A histidine set among methionines marks the binding site on this DUF305 domain-containing protein from Rhodobacterales. The site is mostly helical, and the binder is an 89-residue miniprotein.

Target: MDHSAMGHGDQASDMRSEIAGFDAMPEHVQENLRRMATTMPAMEEGMMQEDADVAFACAMIAHHQGAIDMAQVLLEYGDDPQMIELAGEIIAAQVGEIDEMTT

Starting binder: SRLLDEADREFNRALDRAVEGAPPEEREAARRTAAFSRAVFRQHIEAARALPEEQIEGFYRYLVQLAFFLMPSPEEGFELERSLRRRLQ

Modelled complex:
């Protein structure tokens, strides 16, 4: 597969064209950057909602989703038992808060 | 890199302020969560130090986004994001 195609329709997710040297970074760094390319635009769009209460809720949800993503990456790549346990606690708490905000 | 050193210091200072602002009964939990955030941010700072100097500014933009998500709230994340972006000017 070639990698000559740049970001048509998926510009936010194509980190390889935006960061020369991306492929040489640690795997957990690459994965975090990939996930942020999706979550950050969603958060910014939510903040643009005209209703202040809606904009706040969207920002909180997107922020929590990003935090969950980073904790999931640590679960996948980390090897410190205390950090792994904390990552699981963070995911459970953030998922619960998102459920409360969306019901 | 001076940019990375300043970002590291500013991130940790902002995180300290967030922990201090937490209700007393929640402060120990906030401290544990902050330890997670410090470790993650430090890992990315160290990855960036290995980059050629001309790549650091491009990567810095992603460090700013990471810092946003590692703060306890979007409000604190936005405040830190604005401060860190100002260092690119």

All structures are computed, and every statement about binding is a prediction drawn from the modelled interface, not a measurement. Mutations are always in the binder. Each mutant is built on and compared with the reference, the best design up to that point.

## Mutant 1: Q65E

Binder Q65, in helix 3, lies against target M36 and M40. Carrying Q65E, the binder is predicted to bind like the reference. Glutamate touches the same methionines. It is nearly the shape of glutamine, so the contact probably depends on the side chain's length more than its charge.

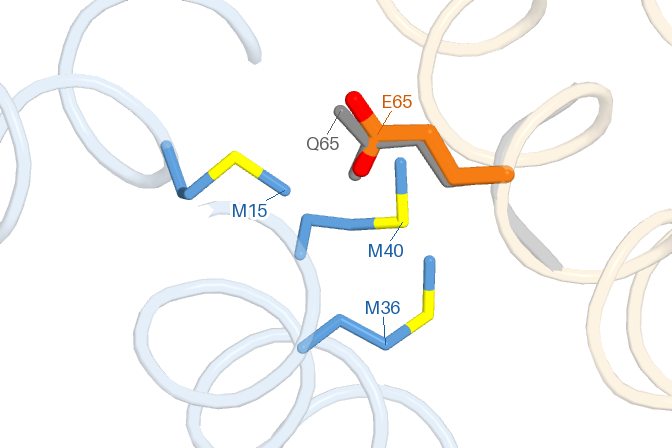
Q65E beside target M15, M36 and M40, with the old side chain gray, the new one orange and target residues blue. Each close-up shows one of several predicted models, with close polar atoms joined by dashes; the description keeps to bonds found in a majority of the models.

## Mutant 2: Y62F

Binder Y62, also in helix 3, rests on target M15, I19 and L33 and hydrogen-bonds to E18. On this prediction, Y62F would make binding no different. Phenylalanine keeps the nonpolar contacts but lacks the hydroxyl, suggesting that the hydrogen bond adds little.

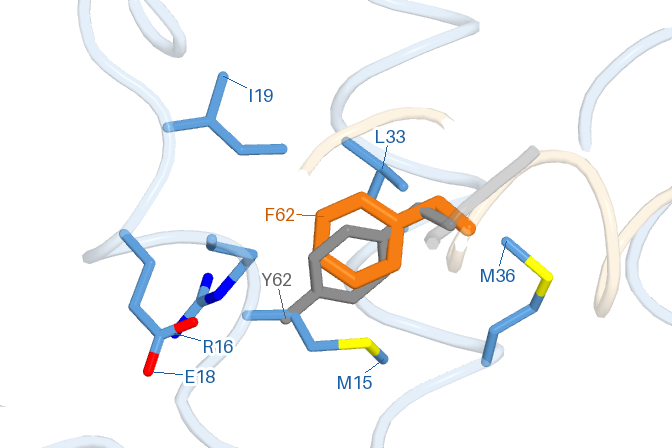
Y62F with target M15, R16, E18, I19, L33 and M36.

## Mutant 3: Y62D

Y62D replaces the same ring, which covers target M15, I19 and L33, with a short acid. Grafting it onto the reference leaves the predicted grip unchanged. Aspartate still touches target L33 and forms a salt bridge with R16. The ion pair may offset the lost packing, or the position may simply contribute little.

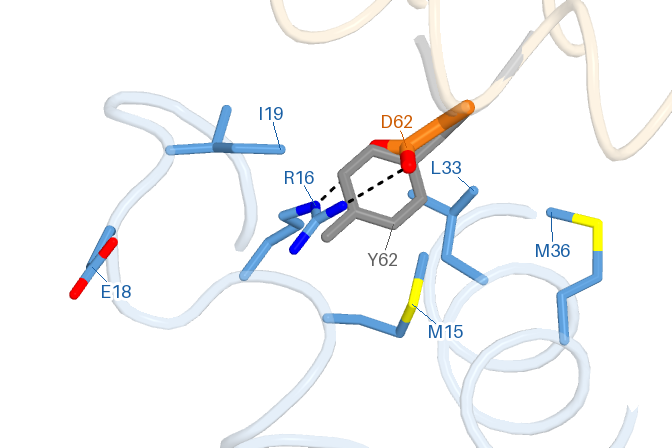
Y62D with target M15, R16, E18, I19, L33 and M36.

## Mutant 4: F36L/Y62I

Binder F36, in helix 2, sits among target A71, L74, L86, A87 and I90, while Y62 meets the patch around target I19. For predicted binding, F36L/Y62I is detrimental. The binder can no longer be placed reliably, so new contacts cannot be read. The tolerance seen so far at position 62 casts suspicion on F36L, but neither mutation is isolated.

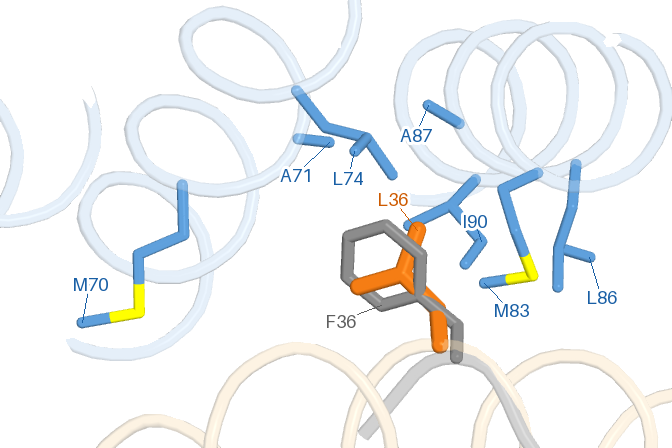
The F36L mutation with target M70, A71, L74, M83, L86, A87 and I90.

## Mutant 5: F78Y

Binder F78, in helix 4, touches target M43 and M47. F78Y is predicted to be probably indistinguishable from the reference. Tyrosine keeps both methionines, so there appears to be room for its hydroxyl but no gain from it. Elsewhere, binder Q43 loses its hydrogen bond to target H28.

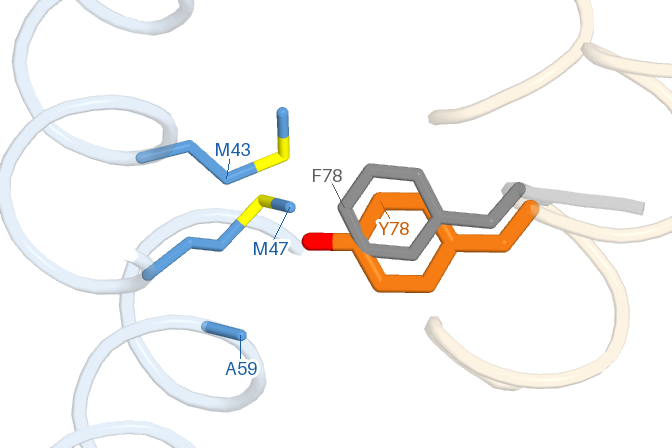
F78Y with target M43, M47 and A59.

## Mutant 6: Q43G

Binder Q43, in helix 2, reaches the target through that hydrogen bond to H28. With Q43G, the binder is expected to bind about as well as the reference. Glycine makes no lasting contact. The bond seems dispensable, as often happens when water can satisfy the same polar groups.

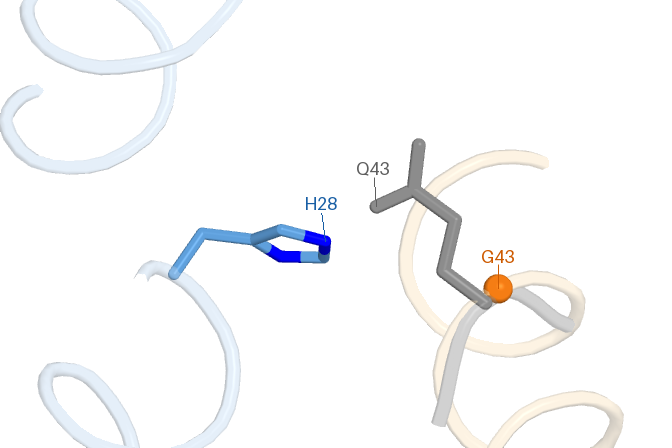
Q43G with target H28.

## Mutant 7: Q55F/S73Q

Binder Q55, in helix 3, leans on target A20 and hydrogen-bonds to its backbone; S73, in a binder loop, only grazes target H63. On this prediction, Q55F/S73Q would weaken binding. Phenylalanine stays against target A20 but cannot make the hydrogen bond, and glutamine merely brushes target M60 and H63. The lost bond is a possible cause, though the two mutations cannot be separated.

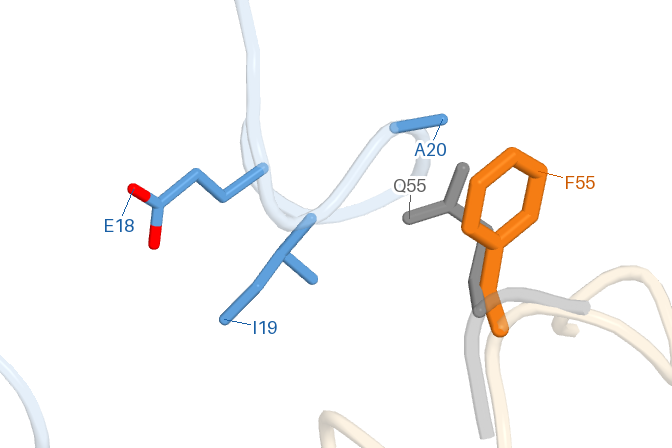
The Q55F mutation with target E18, I19 and A20.

## Mutant 8: F36V/F78P

Binder F36 occupies the nonpolar patch around target L86 and I90, and F78 lies on target M43 and M47. Grafting F36V/F78P onto the reference greatly loosens its predicted grip. No dependable binding arrangement emerges. Valine is much smaller than phenylalanine, and proline removes a ring while tending to break a helix, so either or both could be responsible.

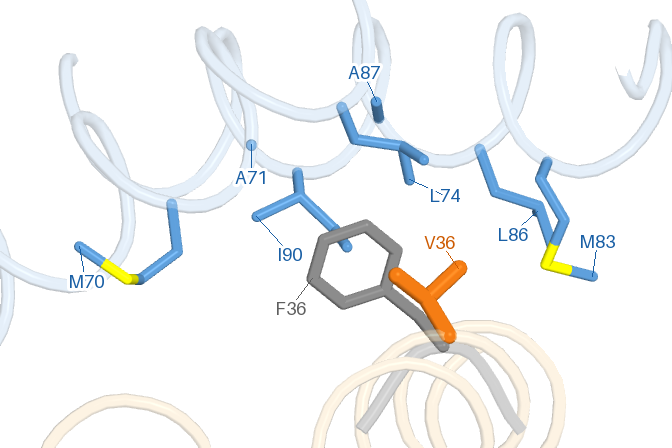
The F36V mutation with target M70, A71, L74, M83, L86, A87 and I90.

## Mutant 9: L66F

Binder L66, in helix 3, contacts target M36 and M70. For binding to the target, L66F is computed to be beneficial, and the mutant becomes the reference. Phenylalanine keeps both methionines and extends to target N32 and L33. The ring probably fills space that leucine left open, and flexible methionines adapt well to aromatic faces. The gain comes despite binder F69 leaving target M70 and binder Q43 losing its bond to H28.

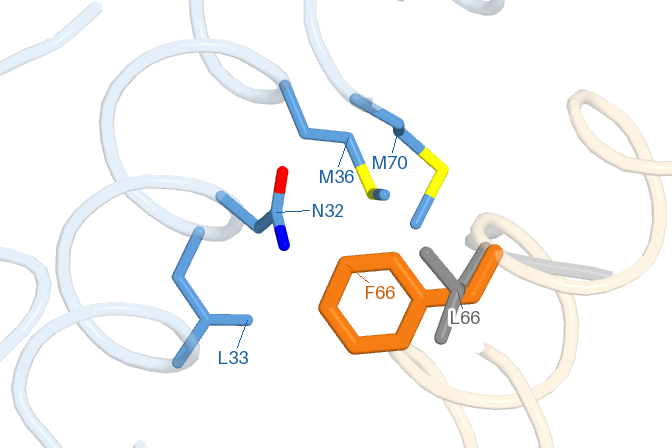
L66F with target N32, L33, M36 and M70.

## Mutant 10: F36I

F36I alone alters the binder ring held among target A71, L74, L86, A87 and I90. The prediction is that it probably binds more loosely than the reference. Isoleucine retains target L86 and I90 and picks up M83, but loses A71, L74 and A87; binder F66 also slips off target L33. Being hydrophobic is apparently not enough here, and the patch seems to need the ring's reach. This fits both earlier double mutants that shrank F36.

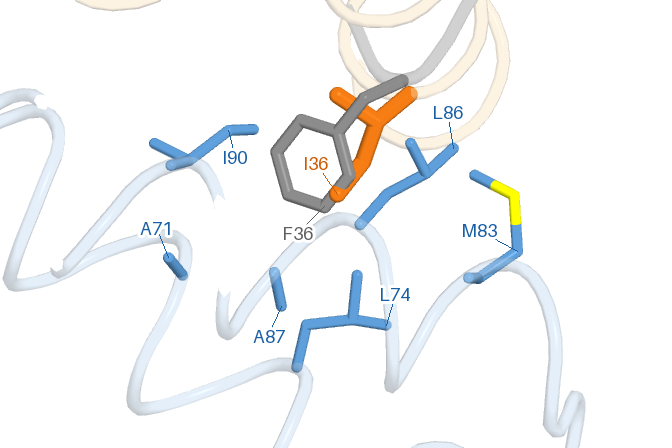
F36I with target A71, L74, M83, L86, A87 and I90.

## Mutant 11: A35I

Binder A35, next to F36 in helix 2, has no persistent contact with the target. Carrying A35I, the binder is predicted to bind better, and this mutant takes over as the reference. Isoleucine reaches target L86, and binder R32 adds a salt bridge with target E85. The larger side chain plausibly widens the nonpolar contact around F36, and the new ion pair may help.

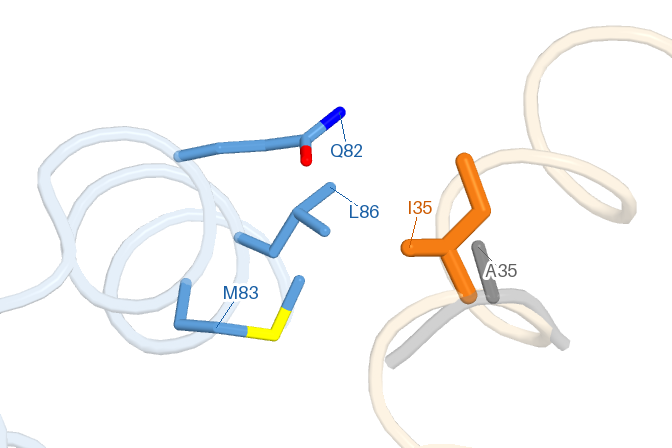
A35I with target Q82, M83 and L86.

## Mutant 12: Q43E/S73W

Binder Q43 hydrogen-bonds to target H28 in some models, and S73 sits at the fringe of target H63. On this prediction, Q43E/S73W would leave binding as it is. Glutamate makes the bond to H28, and tryptophan, despite its bulk, only skims H63. Packing shifts elsewhere: binder F36 and A39 gain target M83, while binder F69 trades target T39 and M40 for M43. Neither new side chain appears to add useful contact.

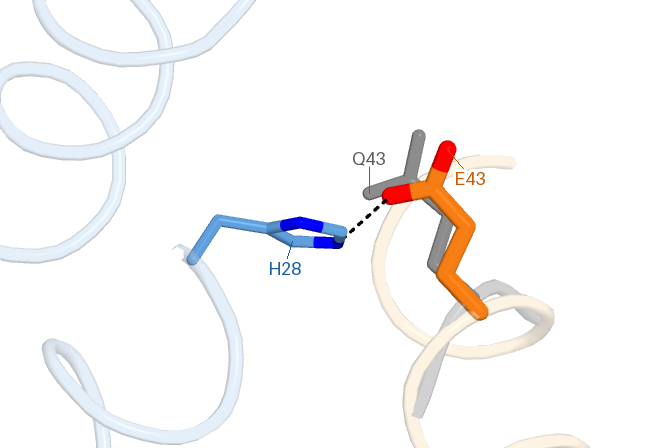
The Q43E mutation with target H28.

## Mutant 13: Y62K

In the current reference, binder Y62 touches target M15, I19, L33 and M36 and hydrogen-bonds to E18. Introducing Y62K leaves the modelled grip unchanged. Lysine lays its carbon chain along target I19, L33 and M36 and forms a salt bridge with E18. Aromatic, acidic and basic residues all fare alike here, perhaps because the target offers nonpolar surface flanked by both charges.

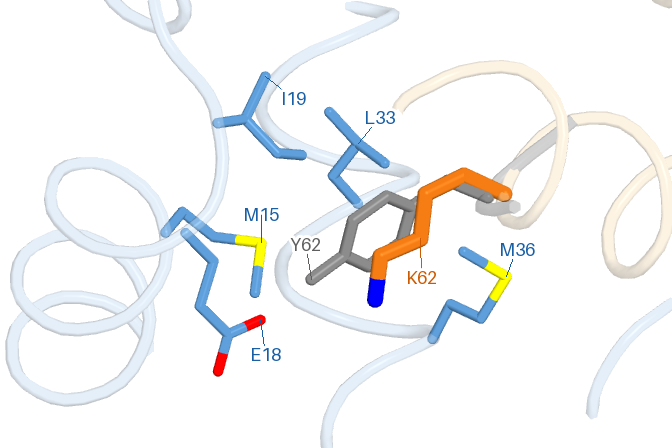
Y62K with target M15, E18, I19, L33 and M36.

## Mutant 14: F69L

Binder F69, in helix 3, spans target M36, T39, M40, H63 and G66. For predicted binding, F69L is neutral. Leucine keeps target H63 and G66 and gains M70, while giving up M36, T39 and M40. Binder F36 and A39 also pick up target M83, and binder L51 reaches I19. Such repacking may compensate; evidently a broad set of contacts does not make a ring essential.

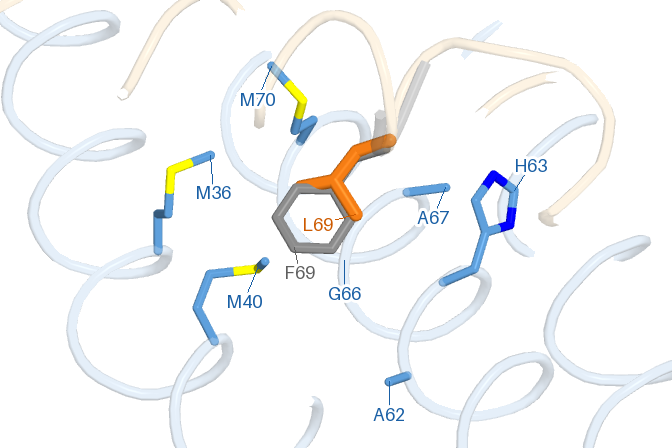
F69L with target M36, M40, A62, H63, G66, A67 and M70.

## Mutant 15: T33R/P74L

Binder T33, in helix 2, touches target I90, and binder P74, in helix 4, rests on target A59, M60 and H63. T33R/P74L is predicted to be probably tighter than the reference, which it replaces. Arginine remains against target I90, and leucine keeps proline's partners while adding target F56. Meanwhile binder E75 leaves target F56 and binder F78 leaves M43. Leucine's longer nonpolar reach is a plausible explanation, but neither mutation is tested alone.

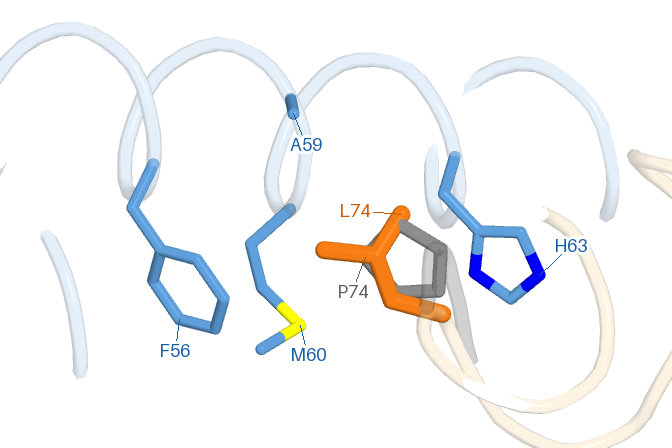
The P74L mutation with target F56, A59, M60 and H63.

## Mutant 16: F68L

Binder F68, in helix 3, lies on target M43 and H63, and its backbone hydrogen-bonds to H63. Carrying F68L, the binder is expected to match the reference in binding. Leucine contacts target M40 and M43 and preserves the backbone bond, while binder F69 and F78 move onto M43. Neighbouring side chains seem able to cover for the smaller residue.

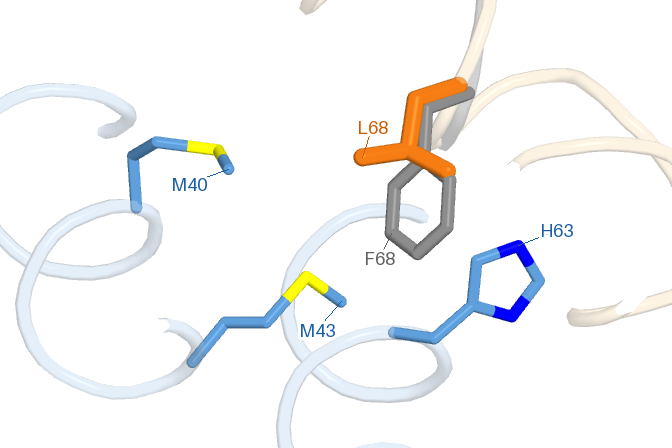
F68L with target M40, M43 and H63.

## Mutant 17: E76D

Binder E76, in helix 4, makes no sustained contact with the target. On this prediction, E76D would have no appreciable effect on binding. Aspartate also stays clear of the target, so shortening the side chain while keeping its charge probably leaves the interface untouched.

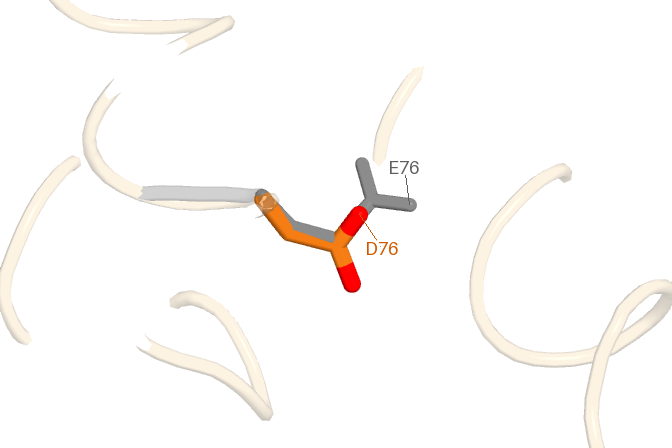
E76D, with no target residue near enough to be drawn.

## The final design and what the predictions favor

The best design is mutant 15, which carries T33R/A35I/L66F/P74L. Its interface is modelled with confidence, and it is predicted to bind far better than the starting binder.

Final binder: SRLLDEADREFNRALDRAVEGAPPEEREAARRRAIFSRAVFRQHIEAARALPEEQIEGFYRYLVQFAFFLMPSLEEGFELERSLRRRLQ

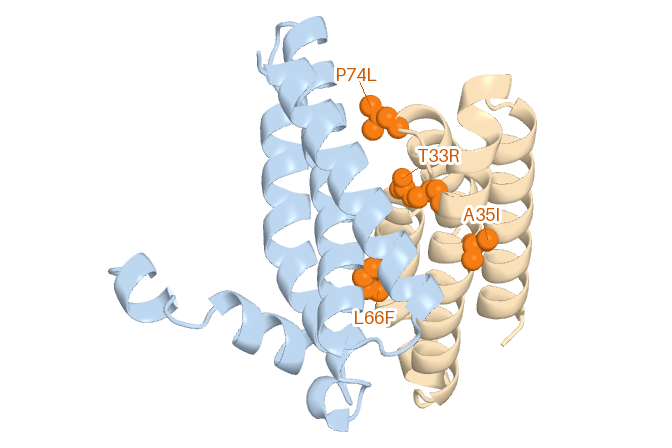
The whole final complex, with the target pale blue, the binder pale orange and the side chains that differ from the start as orange spheres.

The predictions favor large nonpolar side chains that extend existing patches of contact. In binder helix 2, they favor phenylalanine at 36, against target A71, L74, L86, A87 and I90, with isoleucine at 35 covering L86. In helix 3, they favor phenylalanine over leucine at 66, between target N32, L33, M36 and M70. Leucine at binder 74, reaching target F56, and arginine at binder 33, on target I90, are favored as a pair.

Binder 68 and 69 accept either phenylalanine or leucine when changed singly, and 78 accepts tyrosine. Position 62 tolerates either charge, while the polar side chains at 43, 65 and 76 can be changed with no predicted gain or loss. Binder F59 on target I19, M25 and L33, the salt bridges from binder R32 to target E85 and E89, and the hydrogen bonds from binder H44 to target N32 and the binder M71 backbone to target H63 complete much of the interface, but their importance is untested.

The clearest thing to avoid is a smaller aliphatic residue at binder 36. Proline at 78 and the Q55F/S73Q pair also warrant caution, although their individual mutations appear only in double mutants with weaker predicted binding.